Mutating a minibinder against a peptidoglycan binding-like domain

The target is a peptidoglycan binding-like domain-containing protein from Cyanophyceae.

Target sequence: MTNYKNSEIRSILNGLGYRSHLNSNDLDFPISQDESDLTDEPTRKAIMKFQVDYDLTVDGVVGQQTMAKMQEEMNVLHEELNWIMGTNISLDQPFYGRKTINAVQQFQRRYIITIDGLASFALREELFETLQDNAQATSTNTAVI

Starting binder: RRLRVPFARLSSFEDLRQQVRDLLAEVGVTYEEFMTERNAYYSALDESGDEEEPFNSFVFLIRYRRAVKAAQAQ

Co-folded model of the target and the binder:
């Protein structure tokens, strides 16, 4: 398991909706180039909110528990996007990068919602519902023979 | 007759992964082998420049499993 750089952690928090562009200096939001320590107030609040949402120790520090959960959630996001959109985003060392943004935008375009490349909670709910719908449609389409 | 494998209602992505794993086990293929073949197919389709038929991993799964079964029956 490889630790994320601080910029990668910021990008994940941005992309999953835990940091607003209004609270960051990232010029290519949600991608962050900021490698400074994760101690600025917007970043600490984002980490704590992530920790609350996933029932982790809420200490505002990306330790081993929080790091592993971030990797797990990014893998789920990428696998879901690959299944639904037909992309081939690598599942090795998953971070919120250009391929992630592009796949999210393709999904957003298909459903005529804001095309911002952000996999917020609402987007992730839509993604899972689409996965379910596709799975059920496949079952229905092949049941008759 | 061709009974279709129903996907039970999903509770999570891991649940989908497990249901797919179970379907593939019936023909002796791992999830990782399937994903490798899916990715290779997708890359070849993209390189041909031909079309966008809407790629659908679930349809590919059904076709792939059928092809493996047919090869085993020879």
């Amino acid at each position: 398991m490889t630790n994320y750089k601080n910029s990668e952690i910021r990008s994940i928090l941005n992309g999953l909706g835990y940091r607003s562009h209004l609270n960051s200096n990232d010029l290519d939001f949600p991608i962050s180039q900021d490698e400074s320590d994760l101690t600025d107030e917007p970043t600490r609040k984002a980490i704590m909110k992530f920790q609350v949402d996933y029932d982790l120790t809420v200490d505002g520090v990306v330790g081993q528990q929080t790091m592993a959960k971030m990797q797990e959630e990014m893998n789920v996001l990428h696998e879901e996007l690959n299944w639904i959109m037909g992309t081939n985003i690598s599942l090795d060392q998953p971070f919120y990068g250009r391929k992630t943004i592009n796949a999210v935008q393709q999904f957003q375009r298909r459903y005529i919602i804001t095309i911002d490349g952000l996999a917020s909670f609402a987007l992730r709910e839509e993604l899972f519902e689409t996965l379910q719908d596709n799975a059920q449609a496949t079952s229905t389409n092949t049941a008759v023979i | 007759r061709r009974l279709r494998v129903p996907f039970a209602r999903l509770s999570s992505f891991e649940d989908l992964r497990q249901q797919v794993r179970d379907l593939l086990a019936e023909v002796g293929v791992t999830y990782e082998e399937f994903m490798t073949e899916r990715n290779a197919y997708y890359s070849a389709l993209d390189e041909s420049g031909d079309e966008e038929e809407p790629f659908n991993s679930f349809v590919f799964l059904i076709r792939y499993r059928r092809a493996v079964k047919a090869a085993q029956a020879q």

All structures and binding outcomes here are computed predictions, not assay results.

Problem: In the starting binder, the first parent, loop residue R4 grazes target S139, T142 and A143, while F13 in helix 1 lies against target E79, E80, W83 and L131. Is the R4V/F13K variant predicted to bind more strongly?

Solution: No, it is predicted to be far weaker, with no reliable pose. Lysine could suit the glutamates, but its charge may sit badly beside target W83 and L131.

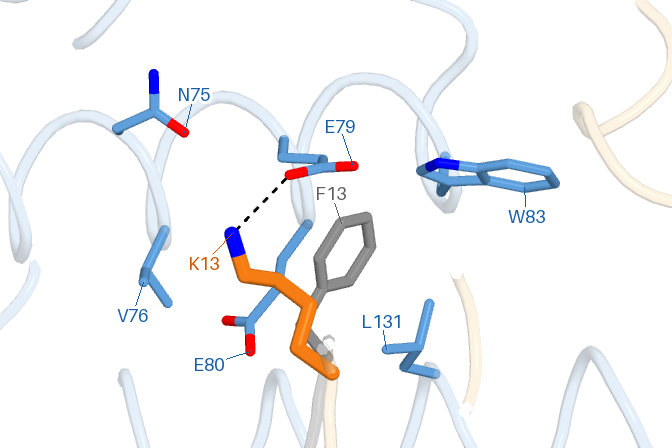
F13K near target E79, E80, W83 and L131, with the old side chain gray, the new orange and the target's residues blue. These views use one predicted model apiece and draw its polar contacts as dashes; a bond that most other predictions lack is treated as absent in the text.

Problem: Binder V20 (helix 1) and F58 (helix 3) both touch target W83, and F58 also meets L131, N134, A135 and T138. How does V20Y/F58Y affect predicted binding?

Solution: Predicted strength falls sharply, and the binder's placement is uncertain. Extra bulk or a buried hydroxyl may disrupt this largely nonpolar patch.

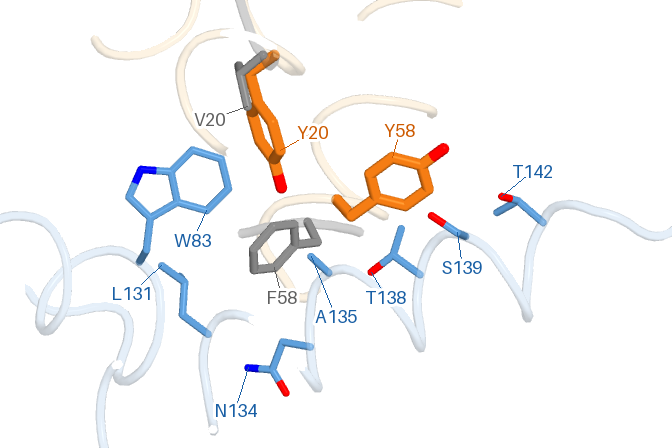
V20Y and F58Y overlaid on the parent's pose, near target W83, L131 and T138.

Problem: Binder Y42 (helix 2) rests on target G86, and F58 covers the patch beside target W83. Is predicted binding preserved with Y42H/F58S?

Solution: No, it is greatly reduced in the model, and no clear pose emerges. Serine probably leaves a gap where the ring was, though Y42H may contribute.

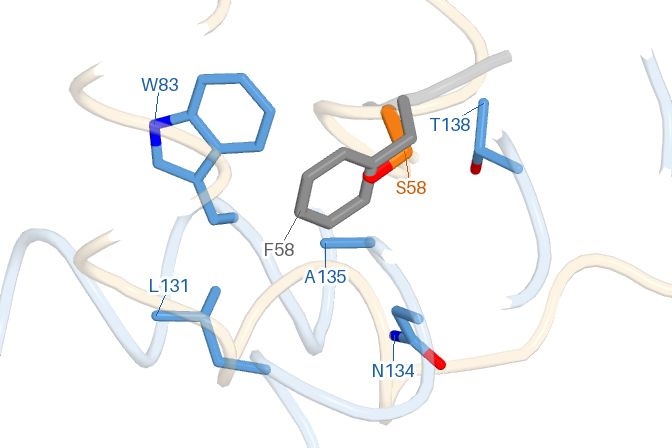
F58S overlaid on the parent's pose, near target W83, L131 and A135.

Problem: Binder R4 grazes the target's C-terminal stretch, F13 lies against target E79, E80, W83 and L131, and loop residue F55 touches target G86. Is R4K/F13V/F55E expected to bind worse?

Solution: No, it is expected to bind far better and becomes the parent. K4 has no lasting contact, V13 touches target E79, and E55 only brushes target G86. The binder shifts, so its V5, P6 and A8 meet target F121, Y54 and F128, while its F7 and L10 lose packing. The smaller valine may permit this reseating, but its effect is not isolated.

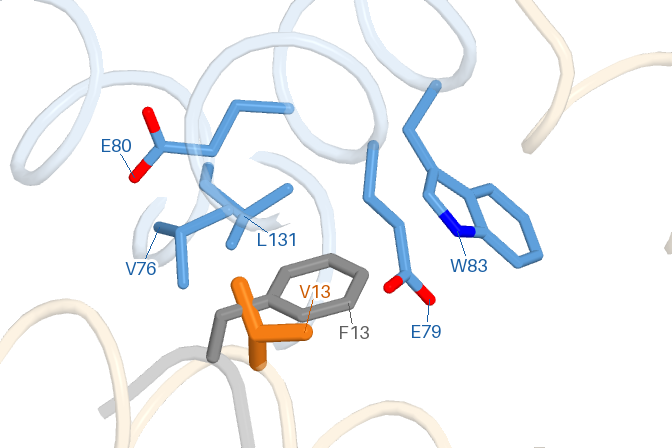
F13V near target V76, E79 and W83.

Problem: Binder F34 (helix 2) and F58 both contact target W83, and loop residue P54 touches target G86. If built, would F34W/P54G/F58N be expected to beat the parent?

Solution: Probably not; it falls far short in the prediction, without a dependable pose. Lost nonpolar surface at 58, crowding at 34 or a looser loop could each contribute.

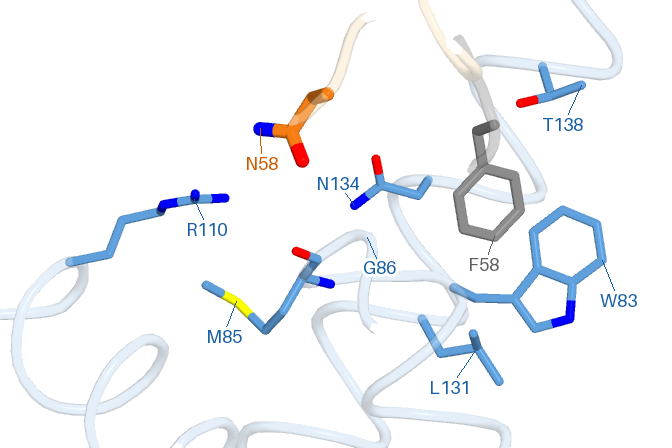
F58N overlaid on the parent's pose, near target W83, L131 and N134.

Problem: In binder helix 2, F34 touches target W83, and R38 hydrogen-bonds to target N88 and the backbone of N82 and T87. Would F34Y/R38N change predicted binding?

Solution: Yes, predicted binding is much weaker, and the pose is unresolved. Asparagine is probably too short for arginine's bonds, and tyrosine adds a hydroxyl that may lack a partner.

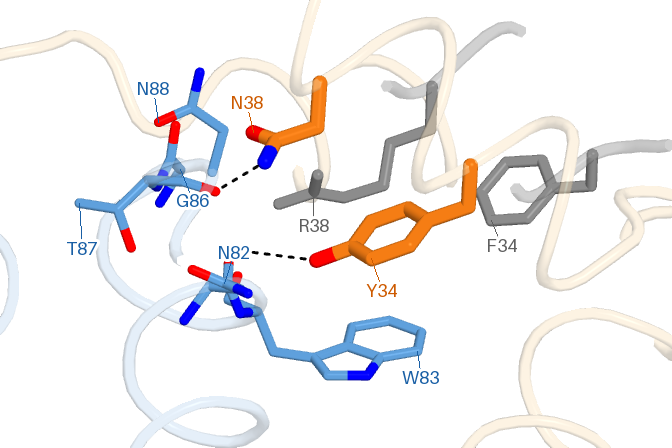
R38N and F34Y near target N82, W83, T87 and N88.

Problem: Binder R17 (helix 1) forms a salt bridge with target E79. Binder S57 (helix 3) sits against target W83 and hydrogen-bonds to the backbone of N82 and W83. Is R17Y/S57I a stronger binder in the model?

Solution: No, it is modelled as far weaker, with no convincing placement. Tyrosine lacks the bridging charge, and isoleucine may crowd the target's backbone.

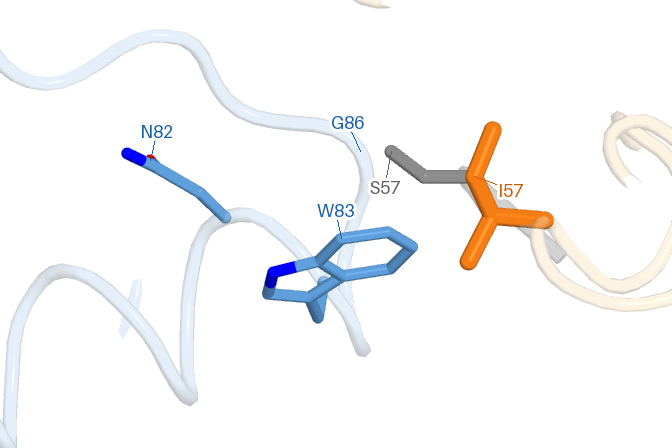
S57I near target N82, W83 and G86.

Problem: Binder R38 bonds to target N82, T87 and N88, and E55 brushes target G86. What is the predicted impact of R38Y/E55I?

Solution: Computed binding strength drops steeply. Y38 keeps the backbone bonds but not the one to target N88, and I55 remains peripheral. The pose shifts, and binder V5, P6 and A8 lose their packing. A rigid, neutral ring may fit this polar site less well than arginine.

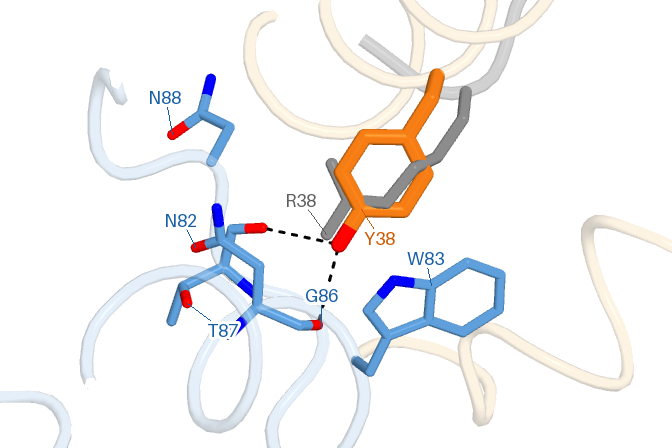
R38Y near target N82, T87 and N88.

Problem: Binder loop residue N56 touches target I84 and hydrogen-bonds to N134, while K69 (binder helix 3) has no regular partner. Does N56S/K69L preserve predicted binding?

Solution: Predicted binding is preserved and improved, and both mutations carry forward. S56 still touches target I84 but loses the hydrogen bond, and L69 makes no stable contact. These contacts do not explain the gain.

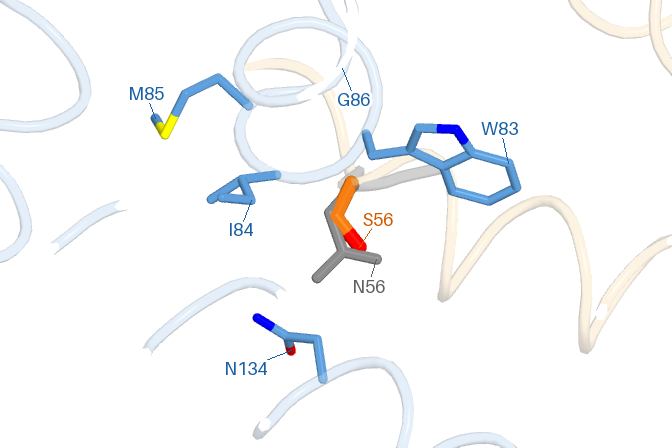
N56S near target I84 and N134.

Problem: Binder loop residue A8 touches target F128, R17 pairs with target E79, and F58 meets target W83, L131, N134 and A135. Is A8G/R17L/F58H expected to bind worse?

Solution: Yes, much worse by prediction, with no trustworthy pose. Leucine cannot form the salt bridge, and histidine may be too polar for the phenylalanine's site.

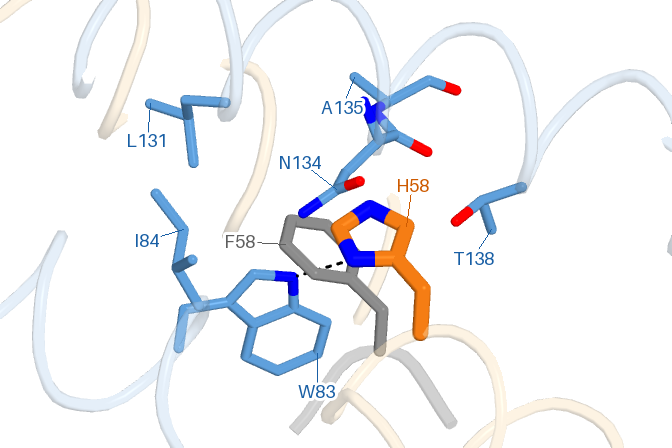
F58H near target W83, L131 and A135.

Problem: Binder loop residue V5 touches target F121, and Q19 (helix 1) touches target A135 and bonds to its backbone. Would V5S/Q19F be predicted to outdo the parent?

Solution: Probably not; they are predicted to be about even. F19 spreads over target A135, T138 and S139, while binder S5, R2, P6 and A8 lose packing. Gains and losses may cancel, and the parent stays.

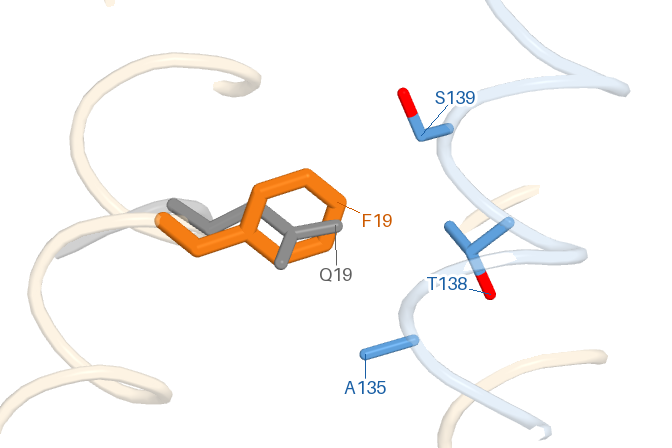
Q19F near target A135, T138 and S139.

Problem: Binder R38 bonds to target T87 and N88, S56 touches target I84, and S57 bonds to target N82 and W83. Would R38S/S56W/S57Y bind any differently in the model?

Solution: Yes, modelled binding is far weaker. S38 loses contact, W56 meets target N134, and Y57 lies on target N82, W83 and G86 and bonds to the T87 backbone. The pose shifts, perhaps to accommodate the rings, and the new contacts apparently cannot replace the old bonds.

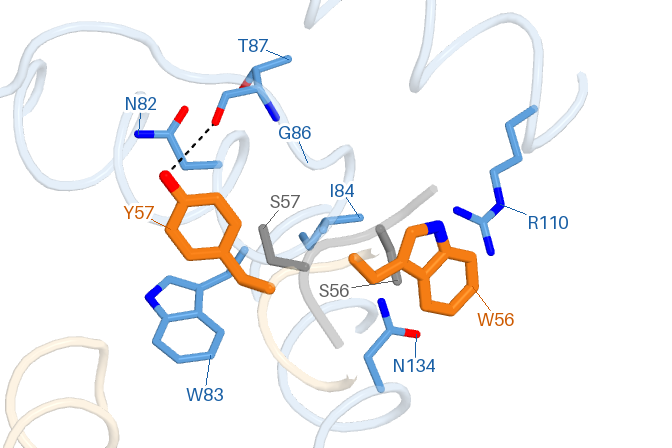
S57Y and S56W near target N82, W83, T87 and N134.

Problem: In binder helix 1, V13 touches target E79, and L16 touches target W83 and L131. Is V13R/L16V predicted to be a stronger binder?

Solution: No, the prediction is far weaker binding and no settled pose. Arginine may be too large despite the nearby glutamate, and valine may not reach leucine's partners.

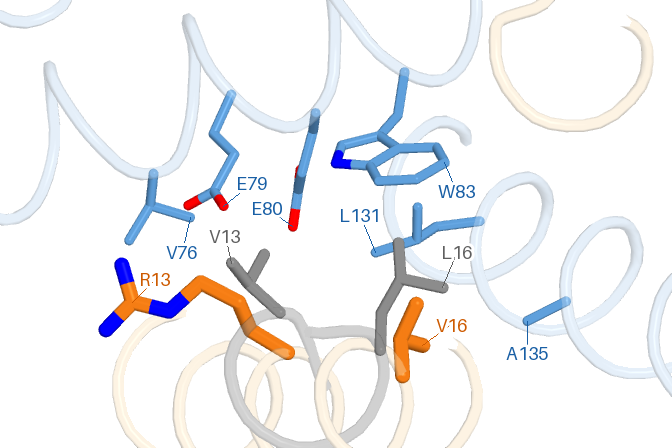
V13R and L16V near target E79, W83 and L131.

Problem: Binder D46 (helix 2) grazes target N88, and R65 (helix 3) rests on target T142. What does D46E/R65L do to predicted binding?

Solution: Predicted strength increases, making this variant the parent. E46 forms a salt bridge with target K99, plausibly through its longer reach, and L65 meets target I145. In a shifted pose, the binder's N-terminal loop leaves target F121 and Y54 for V144 and I145. Either mutation could be responsible.

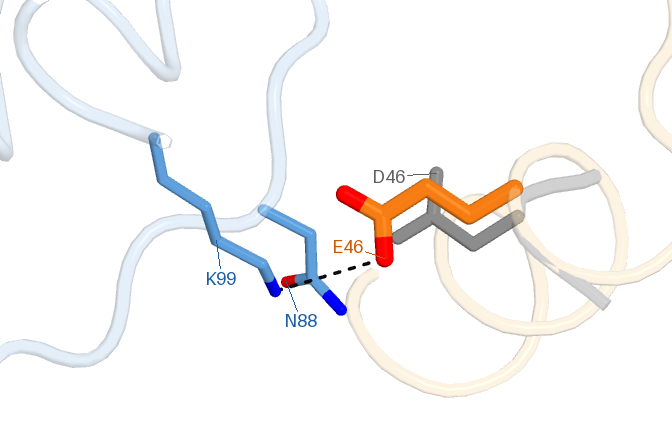
D46E near target N88 and K99.

Problem: In that binder loop, F7 touches target A135 and T138 and makes a backbone hydrogen bond to S139, while R9 brushes target Q132. Does predicted binding survive F7V/R9P?

Solution: No, computed binding is greatly reduced, and the pose is in doubt. Valine offers less packing surface, and proline may distort the loop.

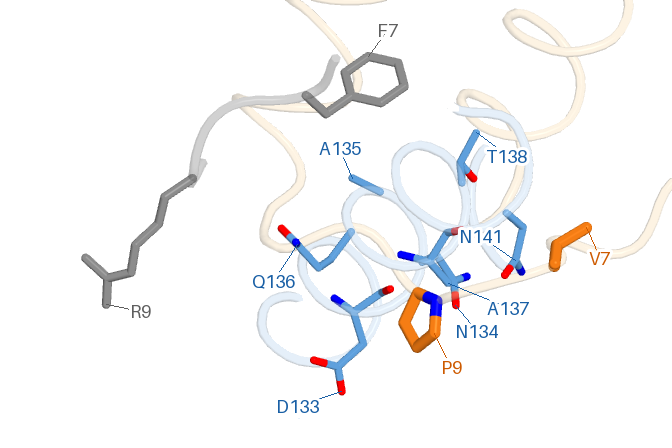
F7V and R9P overlaid on the parent's pose, near target A135, Q136 and T138.

Problem: Binder loop residue L10 contacts target F128, L131 and Q132, and L16 contacts target W83 and L131. Is L10F/L16F expected to bind worse?

Solution: No, it is expected to bind about equally, and the parent stays. Both rings keep the leucines' partners, and F10 adds target A135. These sites seem to tolerate larger nonpolar residues without net benefit.

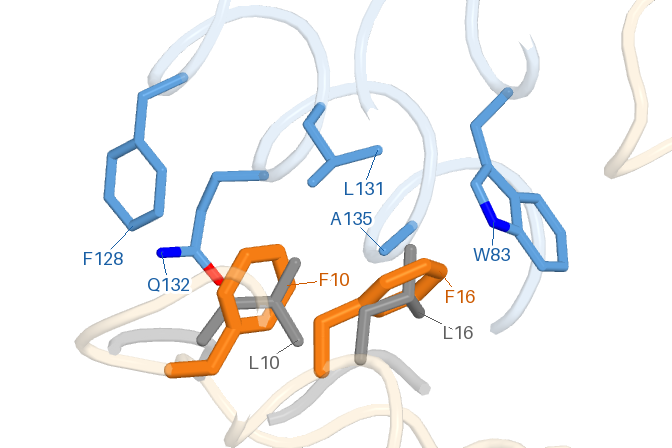
L10F and L16F near target W83, F128 and L131.

Problem: Binder R9 brushes target Q132, V13 now contacts target V76, E79, E80 and L131, and I62 (helix 3) touches target T138 and T142. If built, would R9L/V13F/I62L be expected to beat the parent?

Solution: Probably not; it is predicted to fall short. L9 settles on target Q132, F13 trades target V76 and L131 for W83, and L62 loses target T142. Binder R38 also loses its bond to target N88. Valine may fit position 13 better, though the other mutations cloud the comparison.

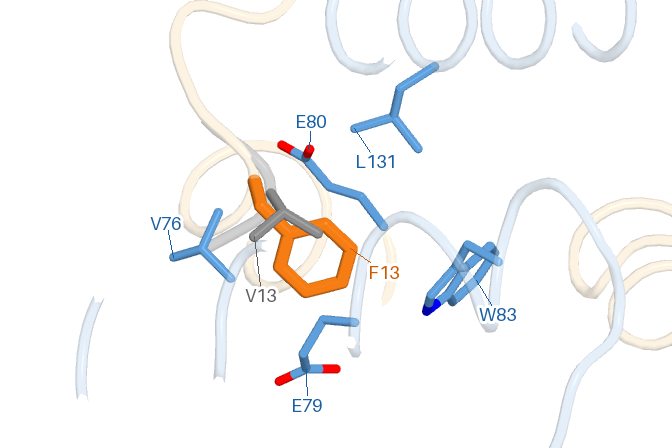
V13F near target V76, W83 and L131.

Problem: Binder L10, V13 and F58 all touch target L131, along with F128, V76 and W83 respectively, among others. Would L10W/V13Y/F58H alter predicted binding?

Solution: Yes, predicted binding is much weaker. W10 adds target A135, and Y13 adds target F128 and a hydrogen bond to E80. However, H58 keeps only target W83 and A135, and binder L16 and F34 leave target W83. Losses at the centre probably outweigh the additions.

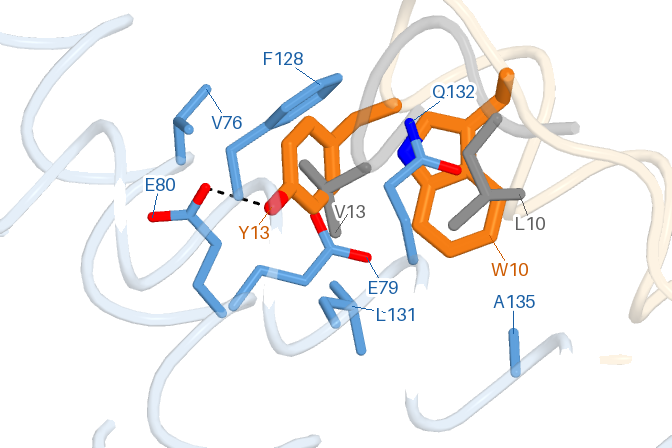
V13Y and L10W near target E80, F128 and L131.

Problem: Binder loop residue R2 touches target V144, and R38 bonds to target N82, T87 and N88. Is R2A/R38T predicted to bind more strongly?

Solution: No, it is predicted to be weaker. A2 only skims target V144 and I145, and T38 has no persistent contact, probably because both are too short.

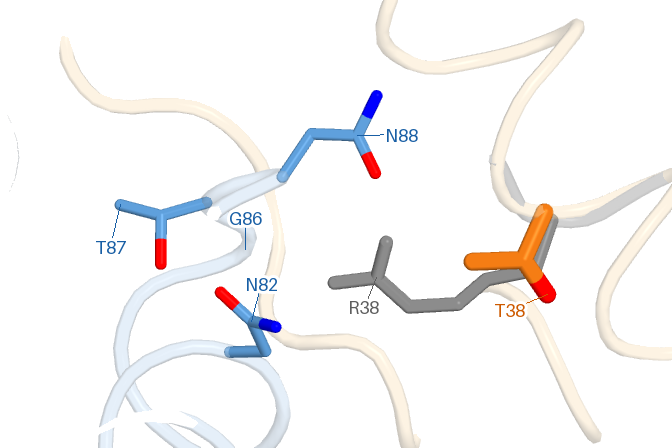
R38T near target N82, T87 and N88.

The best design carries R4K, F13V, D46E, F55E, N56S, R65L and K69L. It has a confidently modelled interface and is predicted to bind far better than the start.

Final binder: RRLKVPFARLSSVEDLRQQVRDLLAEVGVTYEEFMTERNAYYSALEESGDEEEPESSFVFLIRYLRAVLAAQAQ

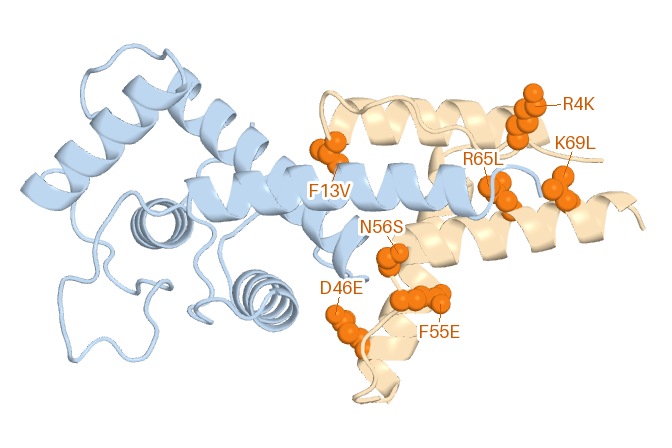
The final complex, with the target pale blue, the binder pale orange and side chains that differ from the start as orange spheres.

The predictions favor nonpolar packing around target W83 and L131, supplied by binder L10, L16, V20, F34 and F58. Every variant replacing F58 with something more polar fares far worse, whereas phenylalanines at 10 and 16 are tolerated together. Small side chains are favored at two binder positions: nonpolar valine at 13 and hydrogen-bonding serine at 57, close to the target's backbone.

Around this core, the predictions favor a long hydrogen-bond donor, binder R38, reaching target N82, T87 and N88, and salt bridges from binder R17 and E46 to target E79 and K99. Binder F7 and L65 add nonpolar packing along the target's C-terminal stretch. The predictions argue against shortening residue 38, placing positive charge at 13, adding bulk at 57 or trading away packing on target W83 for outlying contacts. Because every variant combines mutations, each of these single-position preferences remains an inference.